Minibinder designs against a Streptomyces GNAT family N-acetyltransferase

Target, a GNAT family N-acetyltransferase from Streptomyces: MLFDDQGCGIGLKVMRYEFAAARGDAYDDNWLVVRGEVVTPEGRRTFTEPCLLTDEARRLSAWLREAAADGGAPAVLDFIEPTLTFRRVPEGVRVGLAHAGPGLPDAVDVRVGPAGLLRAADAWDAELAPFPAR

Starting binder: RERVEEMKRRLVERRREAGKERNARRVERIGRKLIDAGDLALAETYLLKMAEQFAADNPAGKEALEEVREIAAR

Nothing here is measured at the bench; all structures and effects on binding are computed predictions.

1. The binder mutations p.Arg26Leu and p.Ile30Tyr remove a charge and add an aromatic ring in helix 2. The starting binder has no reliable placement on the target, so its residues have no assignable contacts. With these mutations, predicted binding appears diminished. The variant is also uncertainly placed, and the start remains the best design so far.

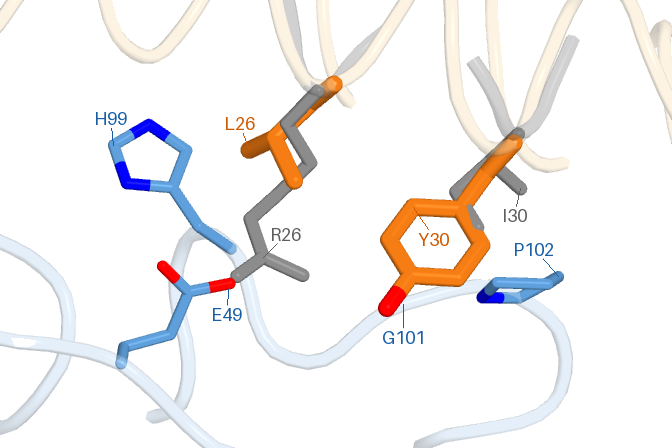
Binder p.Arg26Leu and p.Ile30Tyr, old binder overlaid on the new pose, with old side chains gray, new ones orange, and target Glu49, His99, Gly101 and Pro102 blue. Throughout, dashed lines are the polar contacts of just the one model drawn; the text goes by what most predictions agree on, which may be fewer bonds.

2. Two small binder side chains become polar, through p.Ala18Glu in helix 1 and p.Ala37Thr in helix 2. Against the best design so far, the prediction is worse. No dependable contacts explain the loss, and both alanines stay.

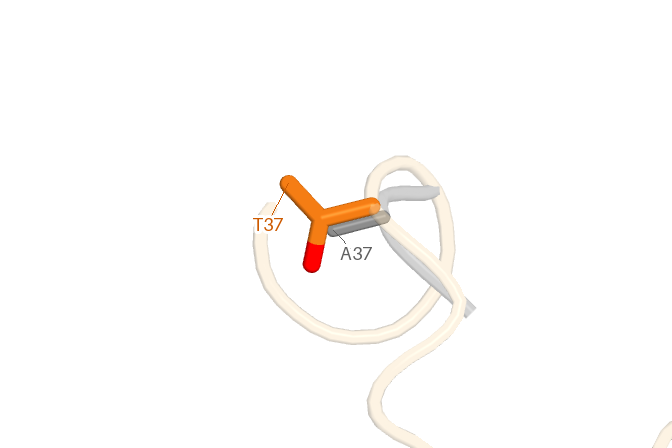
Binder p.Ala37Thr, old binder overlaid on the new pose, with no target residue close enough to draw.

3. Consider p.Arg22Ala in helix 2 and p.Lys49Ala in helix 3, which trim two basic binder residues to methyl groups. The pair worsens modelled binding and is dropped. Losing positive charge may be unhelpful against an acidic target, though the docking is too uncertain to tell.

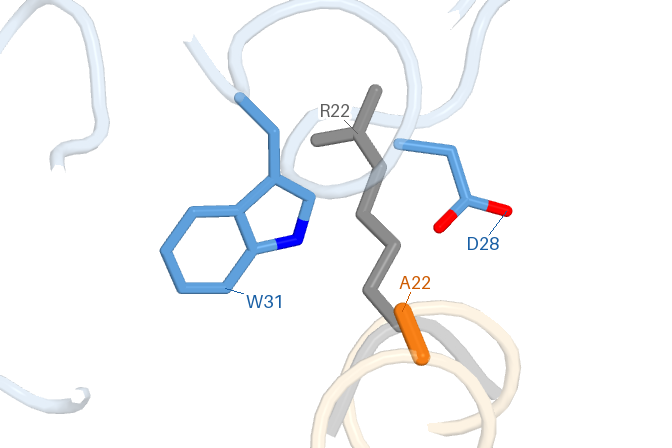
Binder p.Arg22Ala, overlaid in the new pose, with target Asp28 and Trp31.

4. The binder takes p.Leu34Ser in helix 2 and p.Lys49Arg in helix 3. After these mutations, predicted affinity is lower, and neither is kept. The charge at position 49 is conserved, so the lost hydrophobic leucine is a plausible cause, but it is not tested alone.

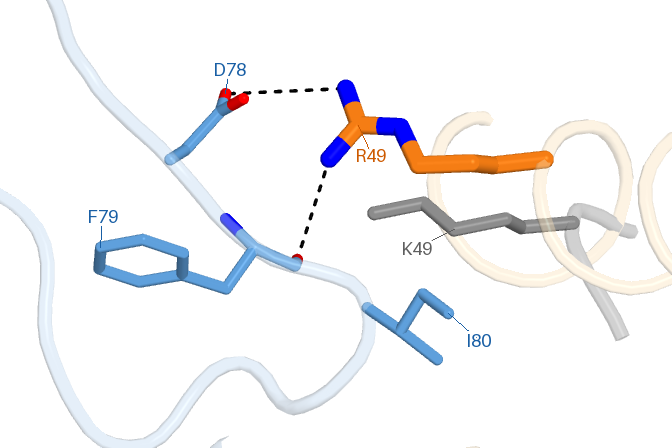
Binder p.Lys49Arg with target Asp78, Phe79 and Ile80.

5. In binder helix 3, p.Leu42Ile moves a side-chain branch and p.Lys49Phe trades a charge for a ring. In their presence, modelled binding appears weaker. The complex remains ill defined, leaving the reason open, and both are set aside.

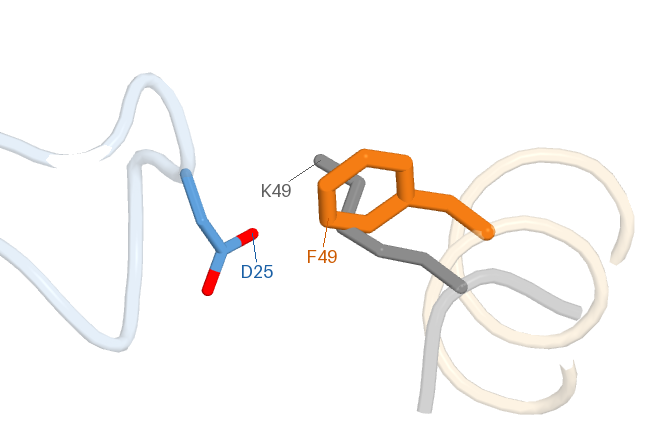
Binder p.Lys49Phe, overlaid in the new pose, with target Asp25.

6. The mutations p.Thr45Ile and p.Tyr46Phe remove neighbouring hydroxyls from binder helix 3. Relative to the best design so far, this computes as worse and is discarded. Lost hydrogen bonding could matter, but there is no trustworthy geometry to check.

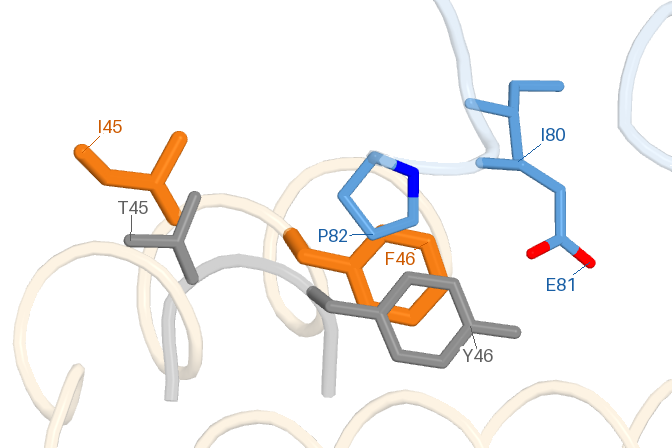
Binder p.Tyr46Phe and p.Thr45Ile with target Ile80, Glu81 and Pro82.

7. Consider p.Arg26Tyr and p.Ala37Asn, which bring a phenol and an amide into binder helix 2. They are predicted to worsen binding and are not retained. Binder Arg26 is again among the residues lost, although no settled binding mode shows its role.

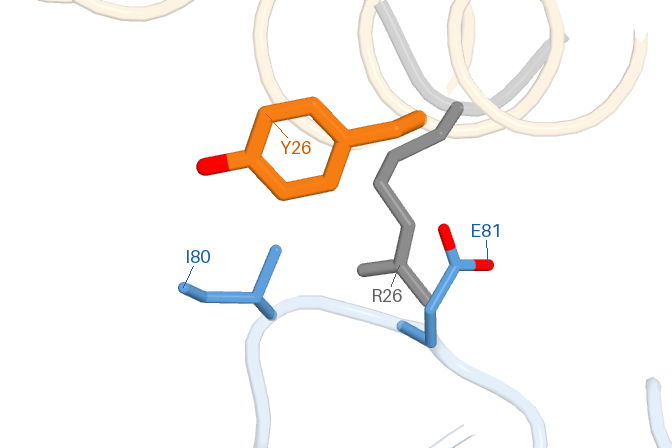
Binder p.Arg26Tyr, overlaid in the new pose, with target Ile80 and Glu81.

8. The pair p.Arg29Ile and p.Lys33Ser removes positive charges one turn apart on binder helix 2. After the change, expected affinity is lower, so both original residues stay. Weaker attraction to target carboxylates is possible, an inference from chemistry alone.

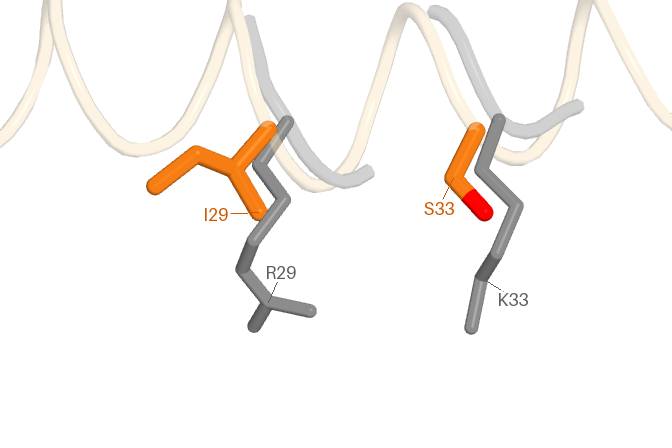
Binder p.Arg29Ile and p.Lys33Ser, overlaid in the new pose, with no target residue within drawing range.

9. Two arginines in binder helix 2 give way to shorter residues through p.Arg26His and p.Arg29Val. With both present, computed binding appears reduced, and the arginines are restored. Histidine is mostly neutral, so charge loss may again contribute; the binder's position stays unresolved.

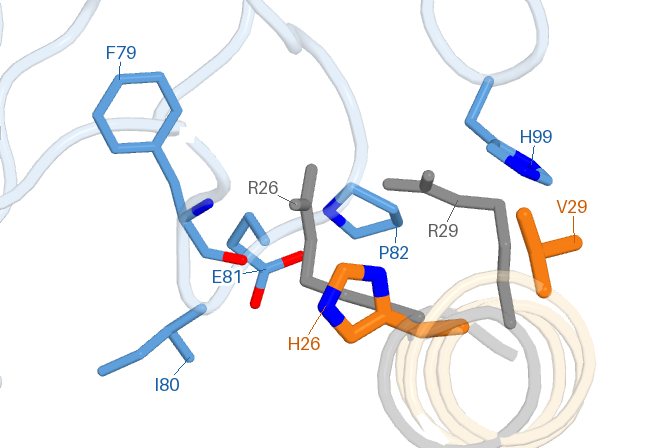
Binder p.Arg26His and p.Arg29Val, overlaid in the new pose, with target Phe79, Ile80, Glu81, Pro82 and His99.

10. This design combines p.Arg15Ile in binder helix 1 with p.Leu34Met in helix 2. Compared with the best design so far, it is predicted to be worse and is left behind. No credible interface emerges to explain why.

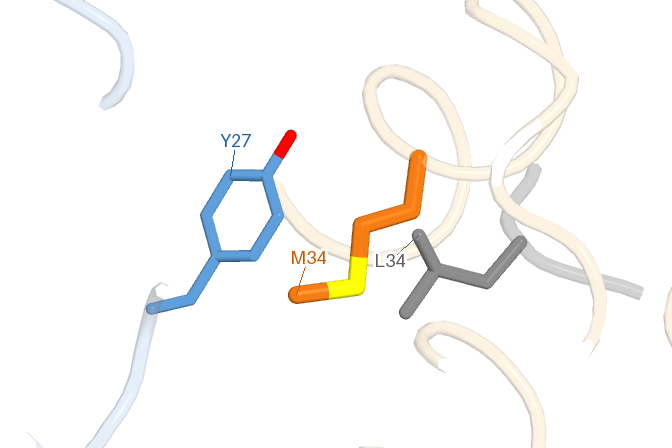
Binder p.Leu34Met, overlaid in the new pose, with target Tyr27.

11. Consider p.Arg22Lys, which keeps a charge in binder helix 2, and p.Lys49Gln, which removes one from helix 3. Together they weaken predicted binding, and neither carries forward. Without a firm placement, the cost cannot be traced to either.

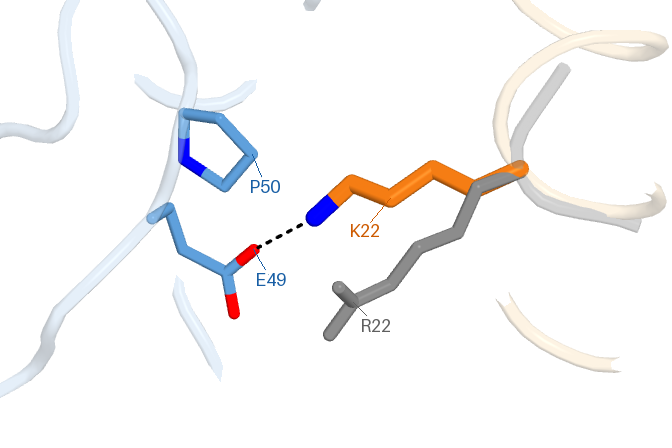
Binder p.Arg22Lys, overlaid in the new pose, with target Glu49 and Pro50.

12. The binder loses a charge in helix 2 through p.Arg26Asn and a ring in helix 3 through p.Phe54Ile. Afterwards, modelled affinity is lower. The docking is still too doubtful to interpret, and the start remains the best design so far.

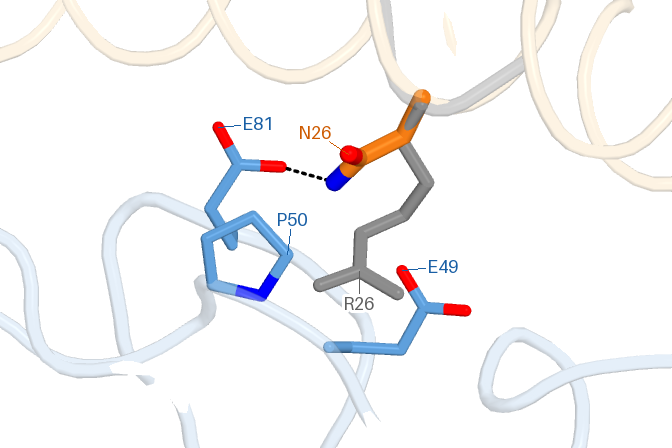
Binder p.Arg26Asn, overlaid in the new pose, with target Glu49, Pro50 and Glu81.

13. The mutations p.Arg15Leu and p.Ile30Arg in effect move a positive charge from binder helix 1 to helix 2; neither old residue has assignable contacts. In their presence, predicted binding appears greatly enhanced, and this becomes the best design so far. The binder now has a defined placement. Its Arg30 forms salt bridges with target Glu49 and Glu81 and lies against target Glu81 and Pro82, while its Leu15 makes no persistent contact. Arginine may help locate helix 2 on the acidic patch, and leucine may stabilize the binder's fold, but their contributions are not separated.

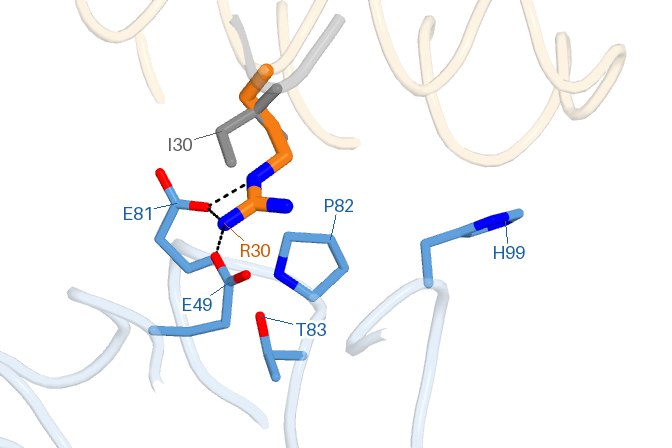
Binder p.Ile30Arg with target Glu49, Glu81, Pro82, Thr83 and His99.

14. On that background come p.Arg26Tyr in helix 2 and p.Gln53Trp in helix 3. Binder Arg26 pairs with target Glu18 and Glu81, rests against target Trp31 and hydrogen bonds to the backbone of target Pro50; binder Gln53 leans on target Tyr27. Against the best design so far, the prediction is far worse, and both are dropped. The defined placement is lost. Tyrosine cannot replace arginine's salt bridges, a likely cause that agrees with the earlier replacements at position 26, although the bulky tryptophan could also interfere.

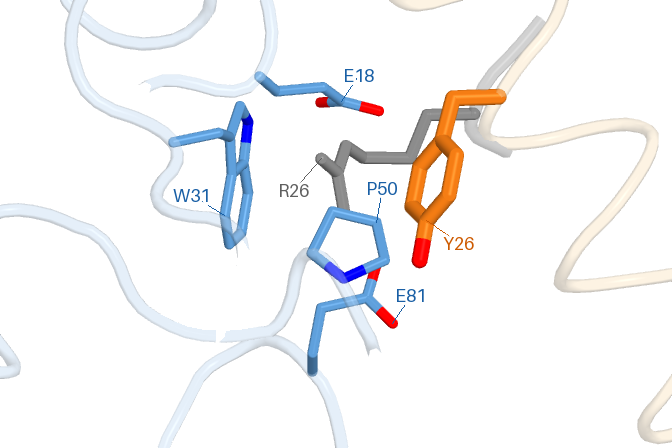
Binder p.Arg26Tyr, variant overlaid on the earlier design's pose, with target Glu18, Trp31, Pro50 and Glu81.

15. Consider p.Asn23Leu in helix 2 and p.Ala56Lys in helix 3, where binder Asn23 only grazes target Asp28 and binder Ala56 just reaches target Tyr27. The pair improves predicted binding and joins the best design so far. Binder Leu23 brushes target Tyr27, Asp28 and Trp31, and binder Lys56 has no stable partner. Elsewhere, binder Tyr46 gains packing against target Ile80 as binder Lys49 loses it, and binder Gln53 gains a hydrogen bond to target Tyr27. Binder Asp57 no longer sits close to the like-charged target Asp25. The benefit may come from this wider adjustment more than from either new side chain's own contacts.

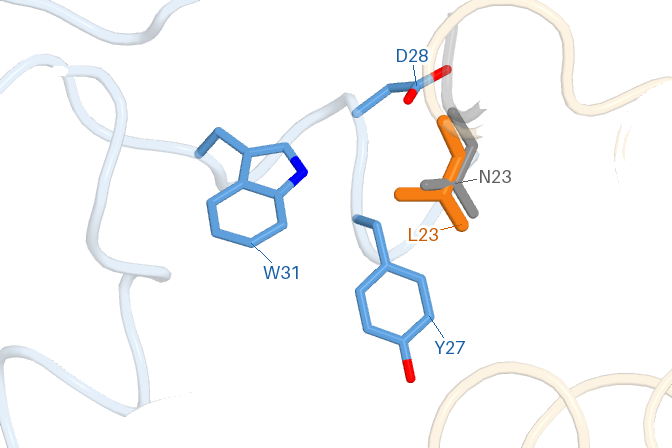
Binder p.Asn23Leu with target Tyr27, Asp28 and Trp31.

16. The mutations are p.Leu23Trp in helix 2 and p.Leu42Gly in helix 3. Binder Leu23 lightly contacts target Tyr27, Asp28 and Trp31, and binder Leu42 sits against target Pro82. After the change, predicted affinity is lower, so both leucines stay. Binder Trp23 does pack against target Tyr27, but binder Gly42 makes no lasting contact. Glycine removes a nonpolar contact and tends to destabilize helices, which may outweigh anything the tryptophan adds.

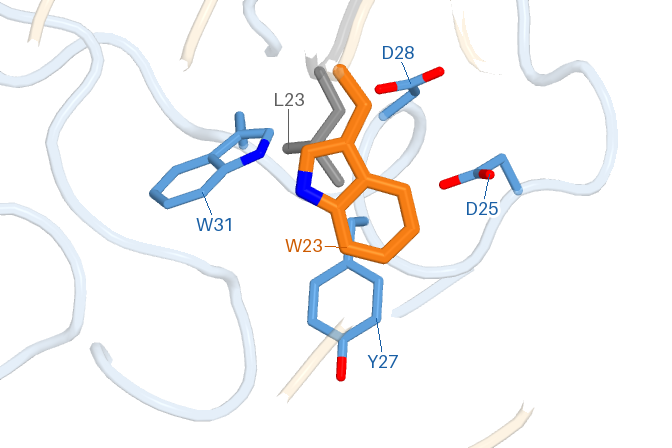
Binder p.Leu23Trp with target Asp25, Tyr27, Asp28 and Trp31.

17. This design carries p.Arg30Met in helix 2 and p.Leu47Phe in helix 3. Binder Arg30 bridges target Glu49 and Glu81 and lies along target Glu81 and Pro82; binder Leu47 has no consistent target contact. With these mutations, modelled binding appears enhanced, and both enter the best design so far. Binder Met30 keeps the packing against target Pro82, while binder Phe47 stays off the interface. Binder Lys33 now forms a salt bridge with target Glu49, and binder Arg26 and Leu34 gain packing against target Glu81 and Pro82, respectively. Salt bridges from position 30 thus seem dispensable here, perhaps because neighbouring basic residues satisfy the glutamates. The phenylalanine may also contribute through the binder's fold.

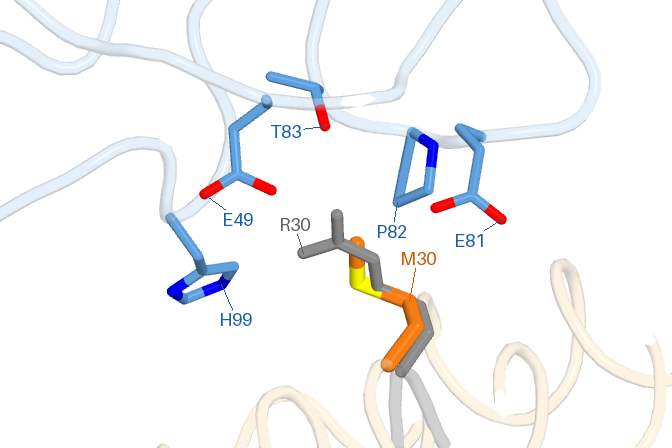
Binder p.Arg30Met with target Glu49, Glu81, Pro82, Thr83 and His99.

18. The pair p.Met30Val and p.Glu66Ala shortens binder Met30, which rests on target Pro82, and neutralizes binder Glu66, which has no regular target contact from helix 4. Relative to the best design so far, the prediction is about equivalent, and neither is adopted. Binder Val30 only skims target Glu81 and Pro82, and binder Arg26 loses its packing against target Glu81. Either that packing is worth little, or the helix-favoring alanine offsets its loss.

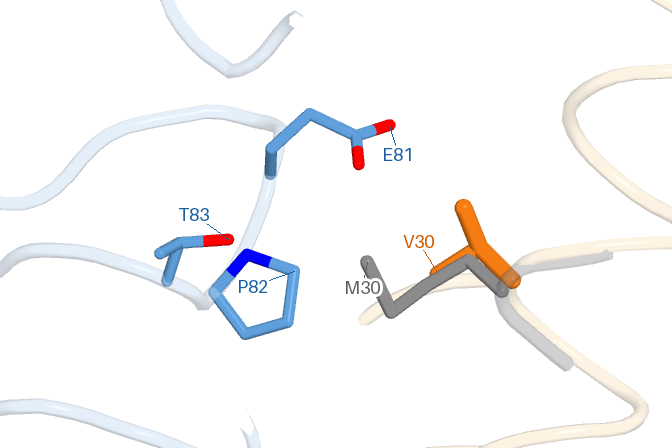
Binder p.Met30Val with target Glu81, Pro82 and Thr83.

19. Consider p.Arg25Glu and p.Met30Ile in helix 2, where binder Arg25 has no sustained target contact and binder Met30 meets target Pro82. The pair worsens predicted binding and is not kept. Binder Ile30 makes only glancing contact with target Glu49, Glu81 and Pro82. Binder Tyr46 loses its packing against target Pro82, while binder Asp57 gains some against target Tyr27. Since the similarly branched valine is tolerated in design 18, branching alone is a weak explanation. The charge reversal may reduce attraction to the acidic site, but neither mutation is isolated.

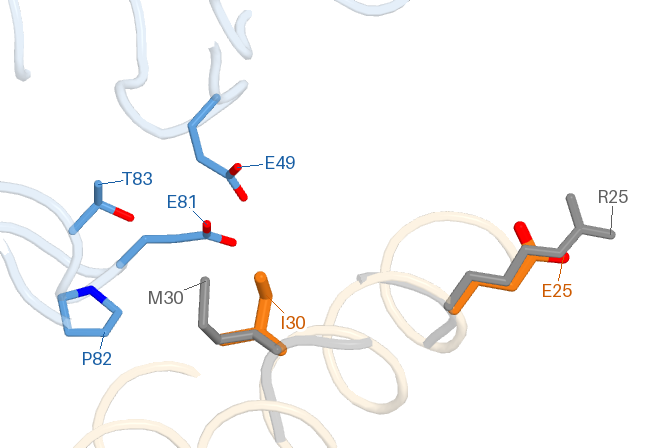
Binder p.Met30Ile and p.Arg25Glu with target Glu49, Glu81, Pro82 and Thr83.

The best design overall is design 17, which is predicted to bind far better than the start and has a confidently modelled interface. Its net mutations are p.Arg15Leu, p.Asn23Leu, p.Ile30Met, p.Leu47Phe and p.Ala56Lys.

Final binder: RERVEEMKRRLVERLREAGKERLARRVERMGRKLIDAGDLALAETYFLKMAEQFAKDNPAGKEALEEVREIAAR

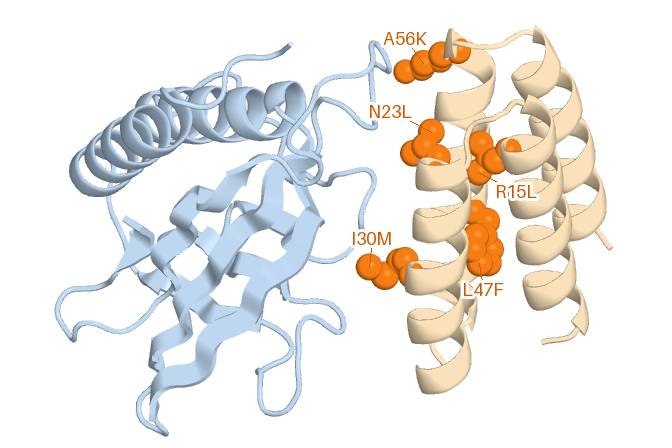
The whole final complex, target pale blue and binder pale orange, with side chains that differ from the start as orange spheres.

The predictions favor a binder that meets this target's carboxylates with long basic side chains. Binder Arg26 is central, pairing with target Glu18 and Glu81 and contacting target Trp31 and Pro50. Binder Arg29 and Lys33 pair with target Glu49, binder Lys20 with target Asp25, and binder Lys49 with target Asp78.

They also favor nonpolar cover for the target's Ile80 to Pro82 loop. Binder Met30, Leu34, Leu42 and Tyr46 surround target Pro82, binder Tyr46 and Met50 cover target Ile80, and the same tyrosine hydrogen bonds to target Glu81. Target Tyr27 takes packing from binder Leu23 and a hydrogen bond from binder Gln53, while target His99 meets binder Lys33, Leu34 and Asp39.

On these predictions, the changes to avoid are replacing binder Arg26, stripping the basic residues at binder positions 29, 33 and 49, and putting small residues at binder positions 34 or 42. Position 30 is more permissive and need not be charged. Because all mutations come in pairs, each single-position preference remains an inference.